# A nanobody against a Pasteurella immunity protein

The nanobody covers an acidic surface on the self-protective colicin-like immunity protein of Pasteurella, where aspartate-rich helices lie beside a loop bearing tyrosines and a methionine.

Target sequence: MVTPLIQFAIDFDKGKVSAFDFSDQYLDMWNSGDKTIGKHDKETGLVAAKIRSACDDYYPGDNYMIDENQFREEVRQYLSEINH

Starting nanobody: QVQLVESGGGLVQAGGSLRLSCAASGSIFGIYAMGWYRQAPGKERELVAAITGGGRTKYADSVKGRFTISRDNAKNTVYLQMNSLKPEDTAVYYCNFKLYGLGGGRRTREEYWGKGTPVTVSS

Here is the predicted structure of the unmutated complex.
Amino acid sequence: MVTPLIQFAIDFDKGKVSAFDFSDQYLDMWNSGDKTIGKHDKETGLVAAKIRSACDDYYPGDNYMIDENQFREEVRQYLSEINH
Amino acid sequence: QVQLVESGGGLVQAGGSLRLSCAASGSIFGIYAMGWYRQAPGKERELVAAITGGGRTKYADSVKGRFTISRDNAKNTVYLQMNSLKPEDTAVYYCNFKLYGLGGGRRTREEYWGKGTPVTVSS
Repeated sequence: MVTPLIQFAIDFDKGKVSAFDFSDQYLDMWNSGDKTIGKHDKETGLVAAKIRSACDDYYPGDNYMIDENQFREEVRQYLSEINH
Repeated sequence: QVQLVESGGGLVQAGGSLRLSCAASGSIFGIYAMGWYRQAPGKERELVAAITGGGRTKYADSVKGRFTISRDNAKNTVYLQMNSLKPEDTAVYYCNFKLYGLGGGRRTREEYWGKGTPVTVSS
């Protein structure tokens, strides 16, 4: 199932959203959104949580834990775990 | 606001160990990263170790295998276990907390620094 969080990550993977805007808005959507998504679609819920964790490891503009290239690759990898 | 209190620094002989602690107090919405930096006289401040909410850790190459970062989420505390200390580790060590602000996104993040705790490693 493609949720708003997953669709946003797909748009990021397609280059439609900057890494700064993506990480900022994904965290905001996660903190304000419905956290029961994984109750009925465990694979999608797990992928969304992995992307959430990657956002924690990335801080735009200063290669915090991971740089932008690694961040994008991790998101792409997690999205490949579900067919979208 | 948030206050960071560092402890555990001091004078130690080369080969010895120290454990630094840094506790955050005050109103905290959420913590997404904690870390330790150090600055030796005449040098730039450098990252020593960091740990994220996701559990990812990062270490400076010069301390890998000797230093271990850990956190106690219930106490909002970060630790740095420093083993096999060398004179080159002599510096002021600063803790750093990266917090979510009330909105929860990156644009609302806040960053706090401790006042530093000196570590001197004698030969």

All structures and binding changes here are computed from predicted interfaces, not measured. Numbering runs sequentially along each chain, without an antibody scheme. Residues belong to the nanobody unless marked as the target's, and each step is compared with the parent sequence, the best design so far.

## CDR3 and the acidic helices

We begin with p.Tyr100Phe in CDR3, where the tyrosine hydrogen-bonds to target Arg52 and Asp56. Computed binding goes down, and the swap is dropped. The variant has no reliable placement, but the missing hydroxyl plausibly matters in this starting arrangement.

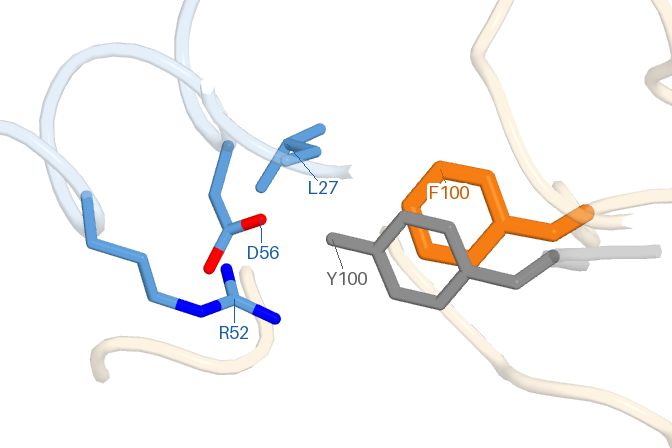
The p.Tyr100Phe swap, old side chain gray and new one orange, with target Leu27, Arg52 and Asp56 in blue. The close-ups each come from a single predicted structure, whose polar contacts are dashed; some don't hold up in repeat predictions, and the text doesn't count them.

The next step combines p.Lys58Ile, p.Tyr100His, p.Gly103Arg and p.Arg107Tyr. Besides Tyr100's bonds, this involves Lys58, which contacts target Met65 and the Tyr64 backbone, and Arg107, which meets target Phe20, Asp21 and Asp24; Gly103 has no steady partner. Computed binding goes down sharply, leaving the pose uncertain. Losing Arg107's salt bridges may contribute.

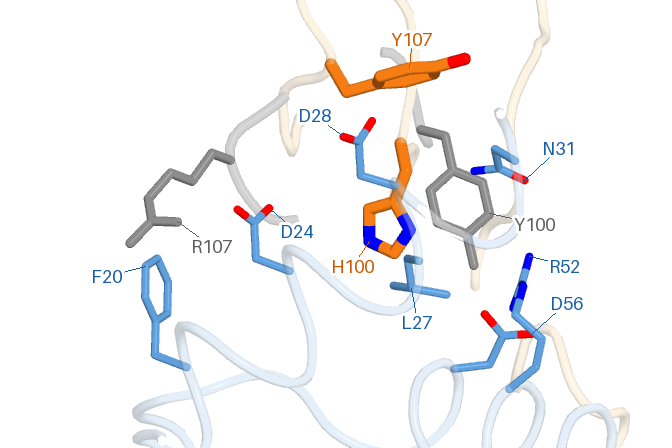
Swaps p.Arg107Tyr and p.Tyr100His, overlaid on the parent pose near target Phe20, Asp24, Arg52 and Asp56.

## CDR2 beside target Ser53

With p.Gly54Asn, a side chain appears where glycine only grazes target Ser53. Computed binding goes up markedly, and this becomes the parent sequence. Asn54 hydrogen-bonds to the target's Ser53 backbone and Asp57, so its amide probably supplies partners those groups can use. The pose also shifts: Ile31 reaches target Leu27 and Asp56, Tyr100 gives up its earlier bonds and leans on target Tyr59, and Arg107 releases target Asp21.

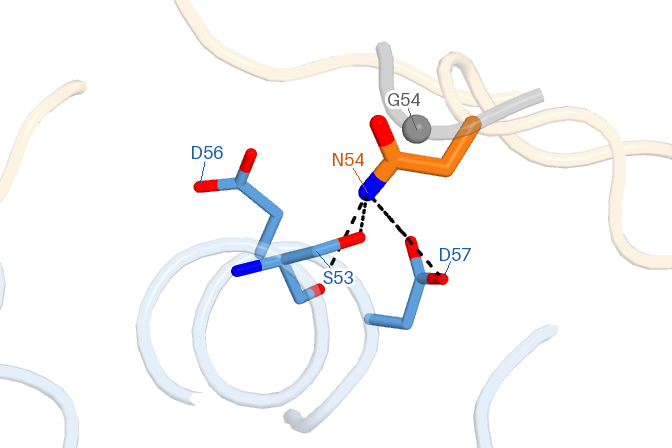
The p.Gly54Asn swap beside target Ser53, Asp56 and Asp57.

Next door, p.Gly53Trp replaces a glycine with no lasting target contact. Computed binding goes down steeply, so the parent sequence stands. The tryptophan finds no steady partner either, while Ile31 loses its packing and Asn54 stops resting against target Asp57. The ring seems poorly accommodated in this sequence background.

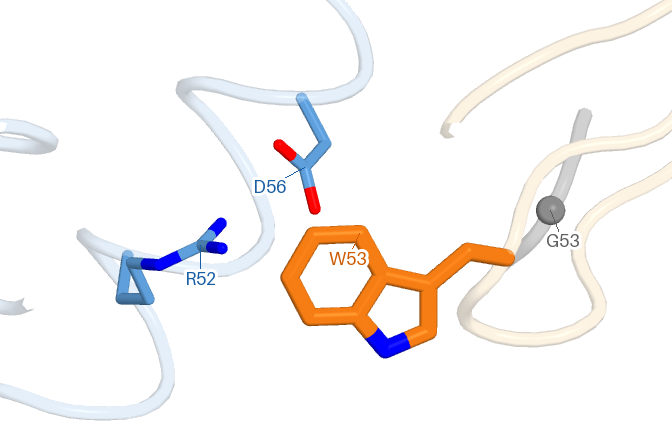
The p.Gly53Trp swap with target Arg52 and Asp56.

## From target Asp24 to the Tyr64 loop

The swap p.Arg107His replaces an arginine that now lies against target Phe20, Asp24 and Leu27 and hydrogen-bonds to target Cys55, Tyr58 and Tyr59. Computed binding goes down a long way. Histidine holds no steady contact, and in the shifted pose Asn54 loses its bond to target Asp57. Shorter and mostly neutral, it probably lacks the reach and charge this patch favors.

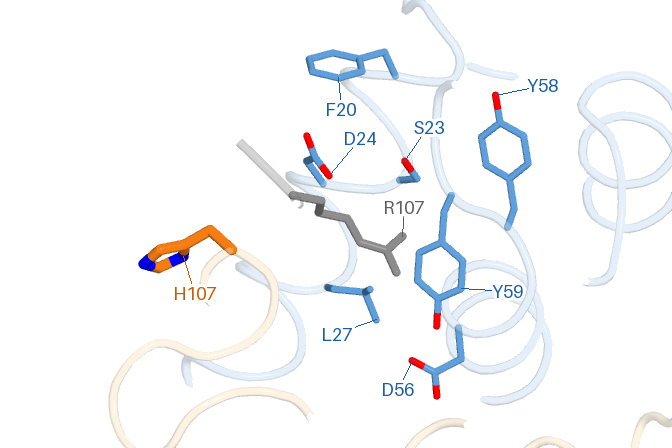
The p.Arg107His swap among target Phe20, Asp24, Leu27 and Tyr59.

Then come p.Ala50Ile, p.Gly104His, p.Arg107Ile and p.Arg109Tyr. Alongside that Arg107 network, Ala50 touches target Tyr64, the Gly104 backbone bonds to target Asp24, and Arg109 contacts target Tyr59 and Asp62. Together they send computed binding far down, with no dependable pose. Removing positive charge opposite acidic residues is one possible cause.

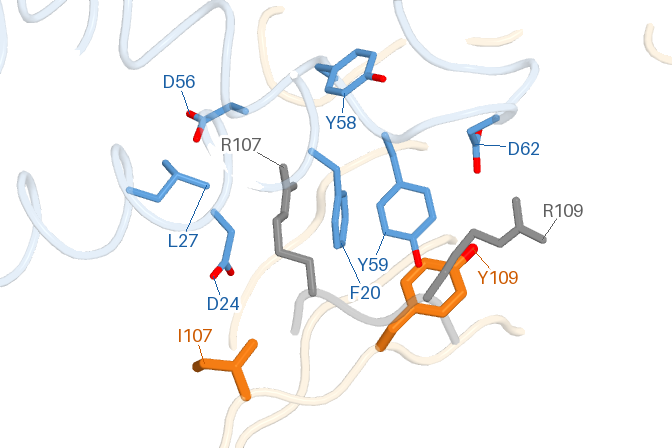
Swaps p.Arg107Ile and p.Arg109Tyr, superposed on the parent pose with target Asp24, Tyr59 and Asp62.

At the base of CDR3, p.Asn96Phe changes a residue that both touches and hydrogen-bonds to target Tyr64. Computed binding goes down heavily. Phenylalanine still touches the ring but cannot make the bond, and the nanobody shifts, losing packing at Ile31 and Tyr100. A small polar group appears to fit better here.

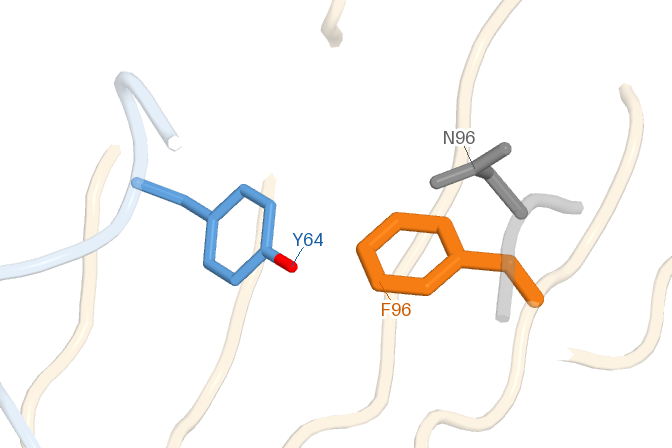
The p.Asn96Phe swap against target Tyr64.

## Around target Asp57 and Asp62

Another step brings p.Gly35Glu, p.Thr52Ser, p.Asn54Tyr and p.Gly103Phe. Thr52 and Asn54 hydrogen-bond to target Asp57, Gly35 skims target Tyr64, and Gly103 brushes target Asp24 and Leu27. Computed binding goes down sharply, and no clear pose emerges. Disturbed bonding around target Asp57 could be involved, though no swap is isolated.

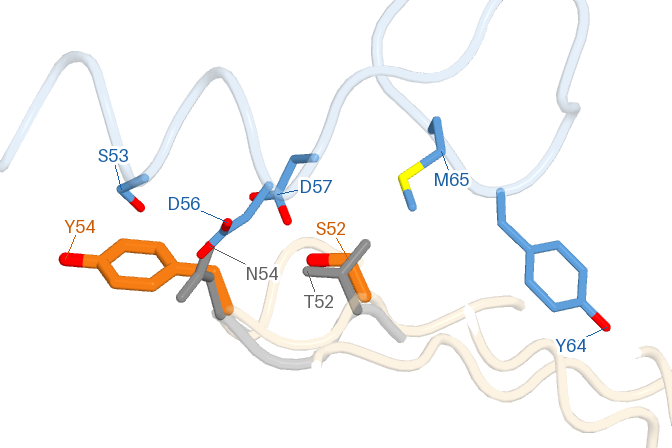
Swaps p.Asn54Tyr and p.Thr52Ser, laid over the parent pose beside target Ser53, Asp57 and Met65.

The parent sequence, still carrying only p.Gly54Asn, next receives p.Gly53Trp, p.Lys98Arg, p.Tyr100Phe and p.Arg109Lys. Gly53 has no steady partner. Lys98 contacts target Asp62, Asn63 and Tyr64; Tyr100 lies on target Tyr59 and Met65 and bonds to target Asp62; Arg109 meets target Tyr59 and Asp62. Computed binding goes up, and all four swaps are carried forward.

Trp53 now rests on target Asp56, its backbone bonding to target Asp57, and Asn54 gains hydrogen bonds to both. Arg98 and Lys109 preserve the salt bridges to target Asp62, and Phe100 keeps the ring packing, although the Gly104 and Gly105 backbones release target Asp24. Both p.Gly53Trp and p.Tyr100Phe lowered computed binding alone, so context seems to matter, and no single swap can take the credit.

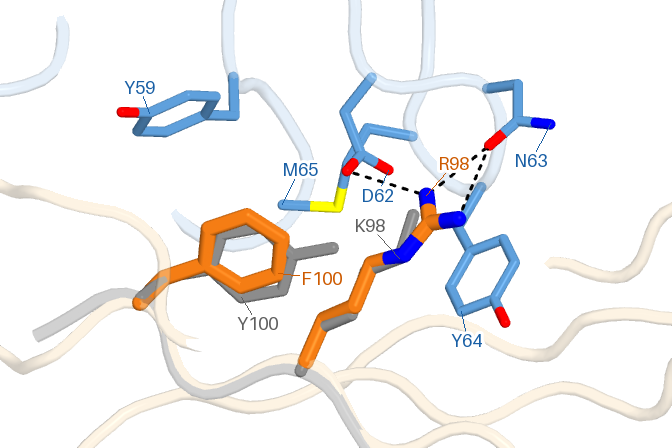
Swaps p.Tyr100Phe and p.Lys98Arg with target Tyr59, Asp62, Asn63, Tyr64 and Met65.

Now take p.Ala33Ser, p.Arg56Lys, p.Arg106Ile and p.Arg107Asp. Ala33 touches target Tyr64, and the arginines form salt bridges: Arg56 to target Asp57 and Glu74, Arg106 to target Asp21 and Asp24, and Arg107 to target Asp24. Computed binding goes down, and the set is discarded. In a different pose, Lys56 keeps the arginine's contacts, but Ser33 disengages, Ile106 only grazes the target, and Asp107 pairs with target Lys39. The lost positive charge in CDR3 is a likely contributor.

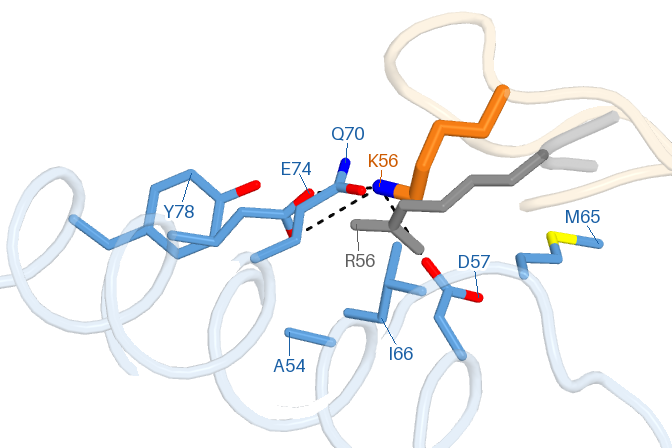
The p.Arg56Lys swap near target Asp57, Ile66 and Glu74.

## CDR1 and the neighboring loops

The following step joins p.Gly35Ile, p.Thr52Phe, p.Arg98Lys and p.Phe100Trp. Gly35 sits just beside target Tyr64, Thr52 bonds to target Asp57, and Arg98 and Phe100 hold the target loop around Asp62. Computed binding goes down greatly, without a trustworthy pose. The enlarged side chains may crowd the interface.

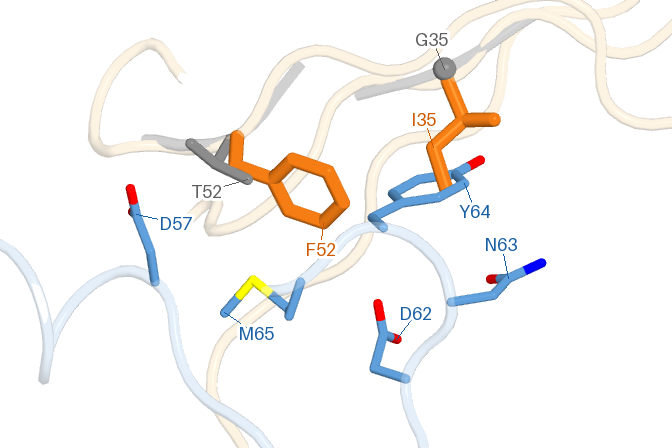
Swaps p.Thr52Phe and p.Gly35Ile, overlaid on the parent pose with target Asp57, Tyr64 and Met65.

In p.Ile31Leu, p.Gly35Asn, p.Gly103Pro and p.Gly105Met, the old isoleucine rests on target Asp56, while the glycines lightly brush target Tyr64, Asp28 and Asp24, respectively. Computed binding again goes far down. The placement is unresolved and those light contacts explain little; the loops may need glycine's flexibility or small size.

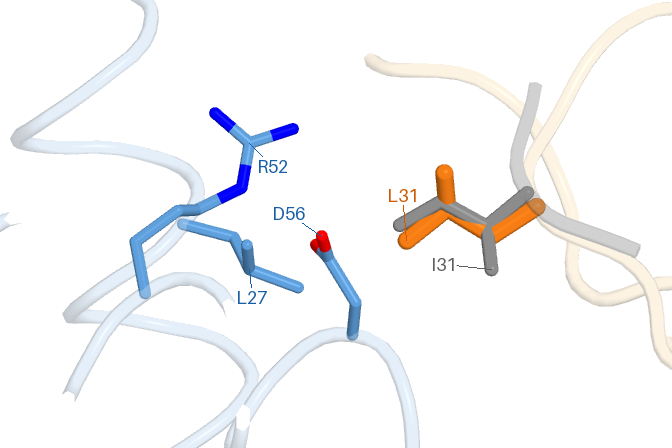
The p.Ile31Leu swap, superposed on the parent pose near target Leu27, Arg52 and Asp56.

Next are p.Thr52Ser, p.Arg56Trp, p.Arg98Gly and p.Thr108Arg. Thr52 bonds to target Asp57, Arg56 pairs with target Asp57 and Glu74, Arg98 pairs with target Asp62, and Thr108 scarcely reaches target Tyr59. Computed binding goes down steeply. The pose is uncertain, but neither tryptophan nor glycine can form the arginines' salt bridges, which probably contributes.

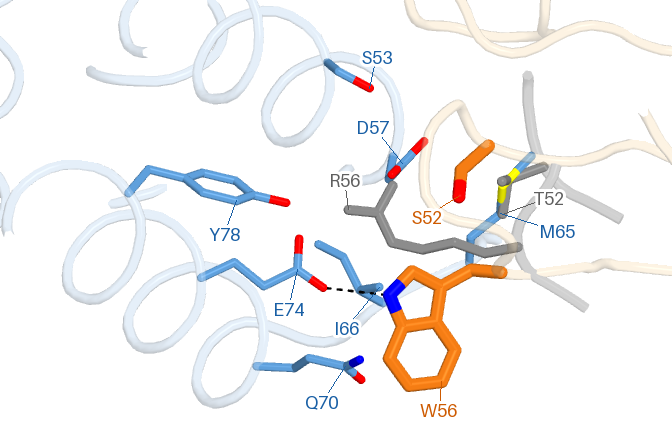
Swaps p.Arg56Trp and p.Thr52Ser with target Asp57, Met65, Ile66 and Glu74.

A further step makes p.Ile31Tyr, p.Met34Lys, p.Asn54Tyr and p.Arg107Gly. Ile31 touches target Asp56, and Met34 hardly meets target Tyr64. Asn54 bonds to target Ser53, Asp56 and Asp57, while Arg107 engages target Ser23, Asp24 and Leu27. Computed binding goes down by a wide margin, with no settled pose. Lost polar contacts could be responsible, as could a charge at position 34, which normally points into the nanobody core.

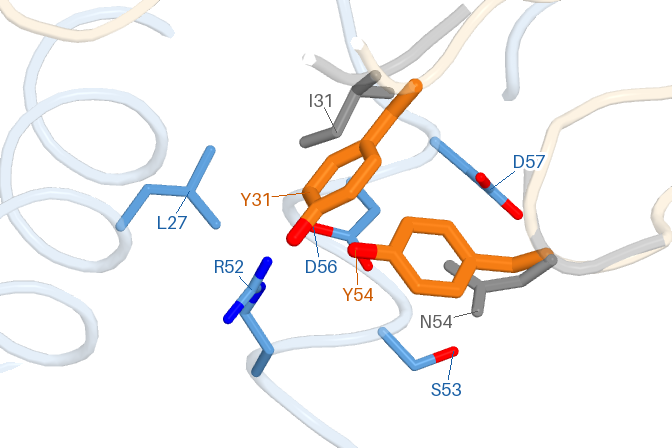
Swaps p.Asn54Tyr and p.Ile31Tyr, laid over the parent pose beside target Ser53, Asp56 and Asp57.

## Beside target Tyr64

On its own, p.Gly35Thr enlarges the glycine that skims target Tyr64. Computed binding goes down sharply, and the nanobody cannot be placed with confidence. There may be no room for a side chain, a reading consistent with the combined steps carrying glutamate, isoleucine or asparagine here.

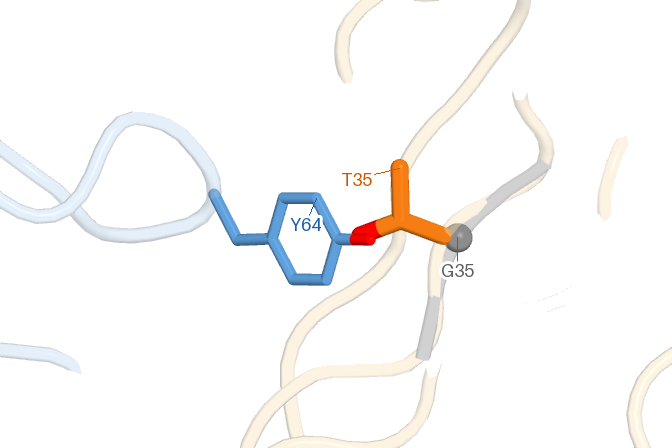
The p.Gly35Thr swap, overlaid on the parent pose next to target Tyr64.

The swap p.Arg98Gln replaces an arginine that pairs with target Asp62, bonds to target Asn63 and lies against target Tyr64. Computed binding goes a long way down. Glutamine makes no stable contact, and the nanobody adopts another pose. Since both lysine and arginine engage this loop, length and positive charge probably matter.

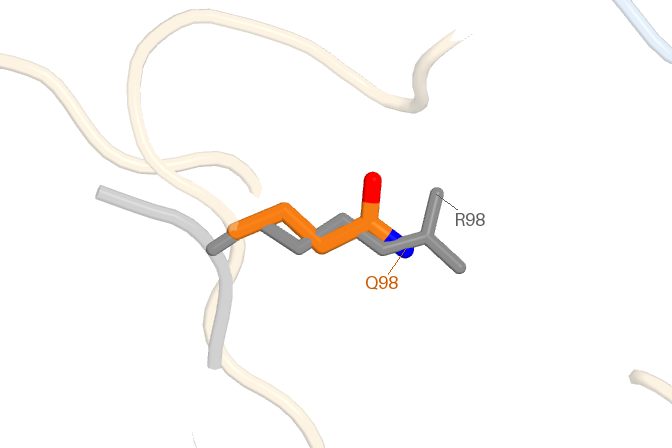
The p.Arg98Gln swap, with the parent nanobody laid onto the new pose and no target residue near enough to draw.

## What this surface asks of a binder

The best design carries p.Gly53Trp, p.Gly54Asn, p.Lys98Arg, p.Tyr100Phe and p.Arg109Lys. Its computed binding is far above the start's, and its interface is predicted with confidence.

Final nanobody: QVQLVESGGGLVQAGGSLRLSCAASGSIFGIYAMGWYRQAPGKERELVAAITWNGRTKYADSVKGRFTISRDNAKNTVYLQMNSLKPEDTAVYYCNFRLFGLGGGRRTKEEYWGKGTPVTVSS

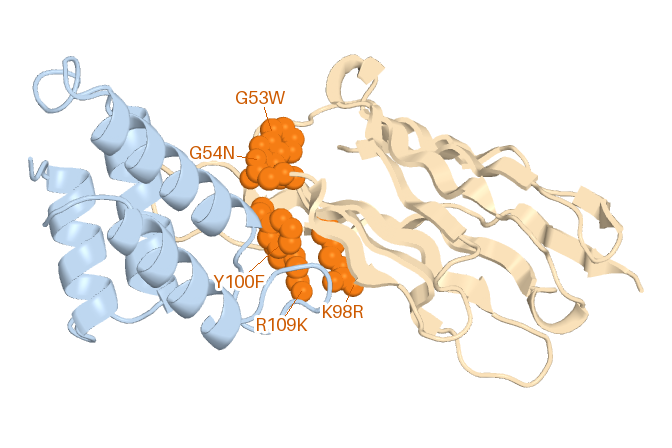
The whole final complex, target pale blue and nanobody pale orange, with side chains that differ from the start as orange spheres.

The predictions favor hydrogen-bonding side chains around target Asp57: threonine at 52 and especially asparagine at 54, the only swap to raise computed binding alone. Beside them, arginine at 56 bridges target Asp57 and Glu74, contacts that lysine can also make.

Around target Tyr64, they favor small residues at 33, 35 and 50 and a polar Asn96, with Lys58 and framework Tyr37 and Leu47 completing the site. An aromatic ring at 100 covers target Tyr59 and Met65. Long, positive side chains suit 98 and 109, facing target Asp62, and 106 and 107, facing the helix that carries target Asp24.

The predictions disfavor removing the charge at 98 or 107 and adding bulk at 35 or 96. Trp53 and Phe100 are supported only in the combination in which they were kept.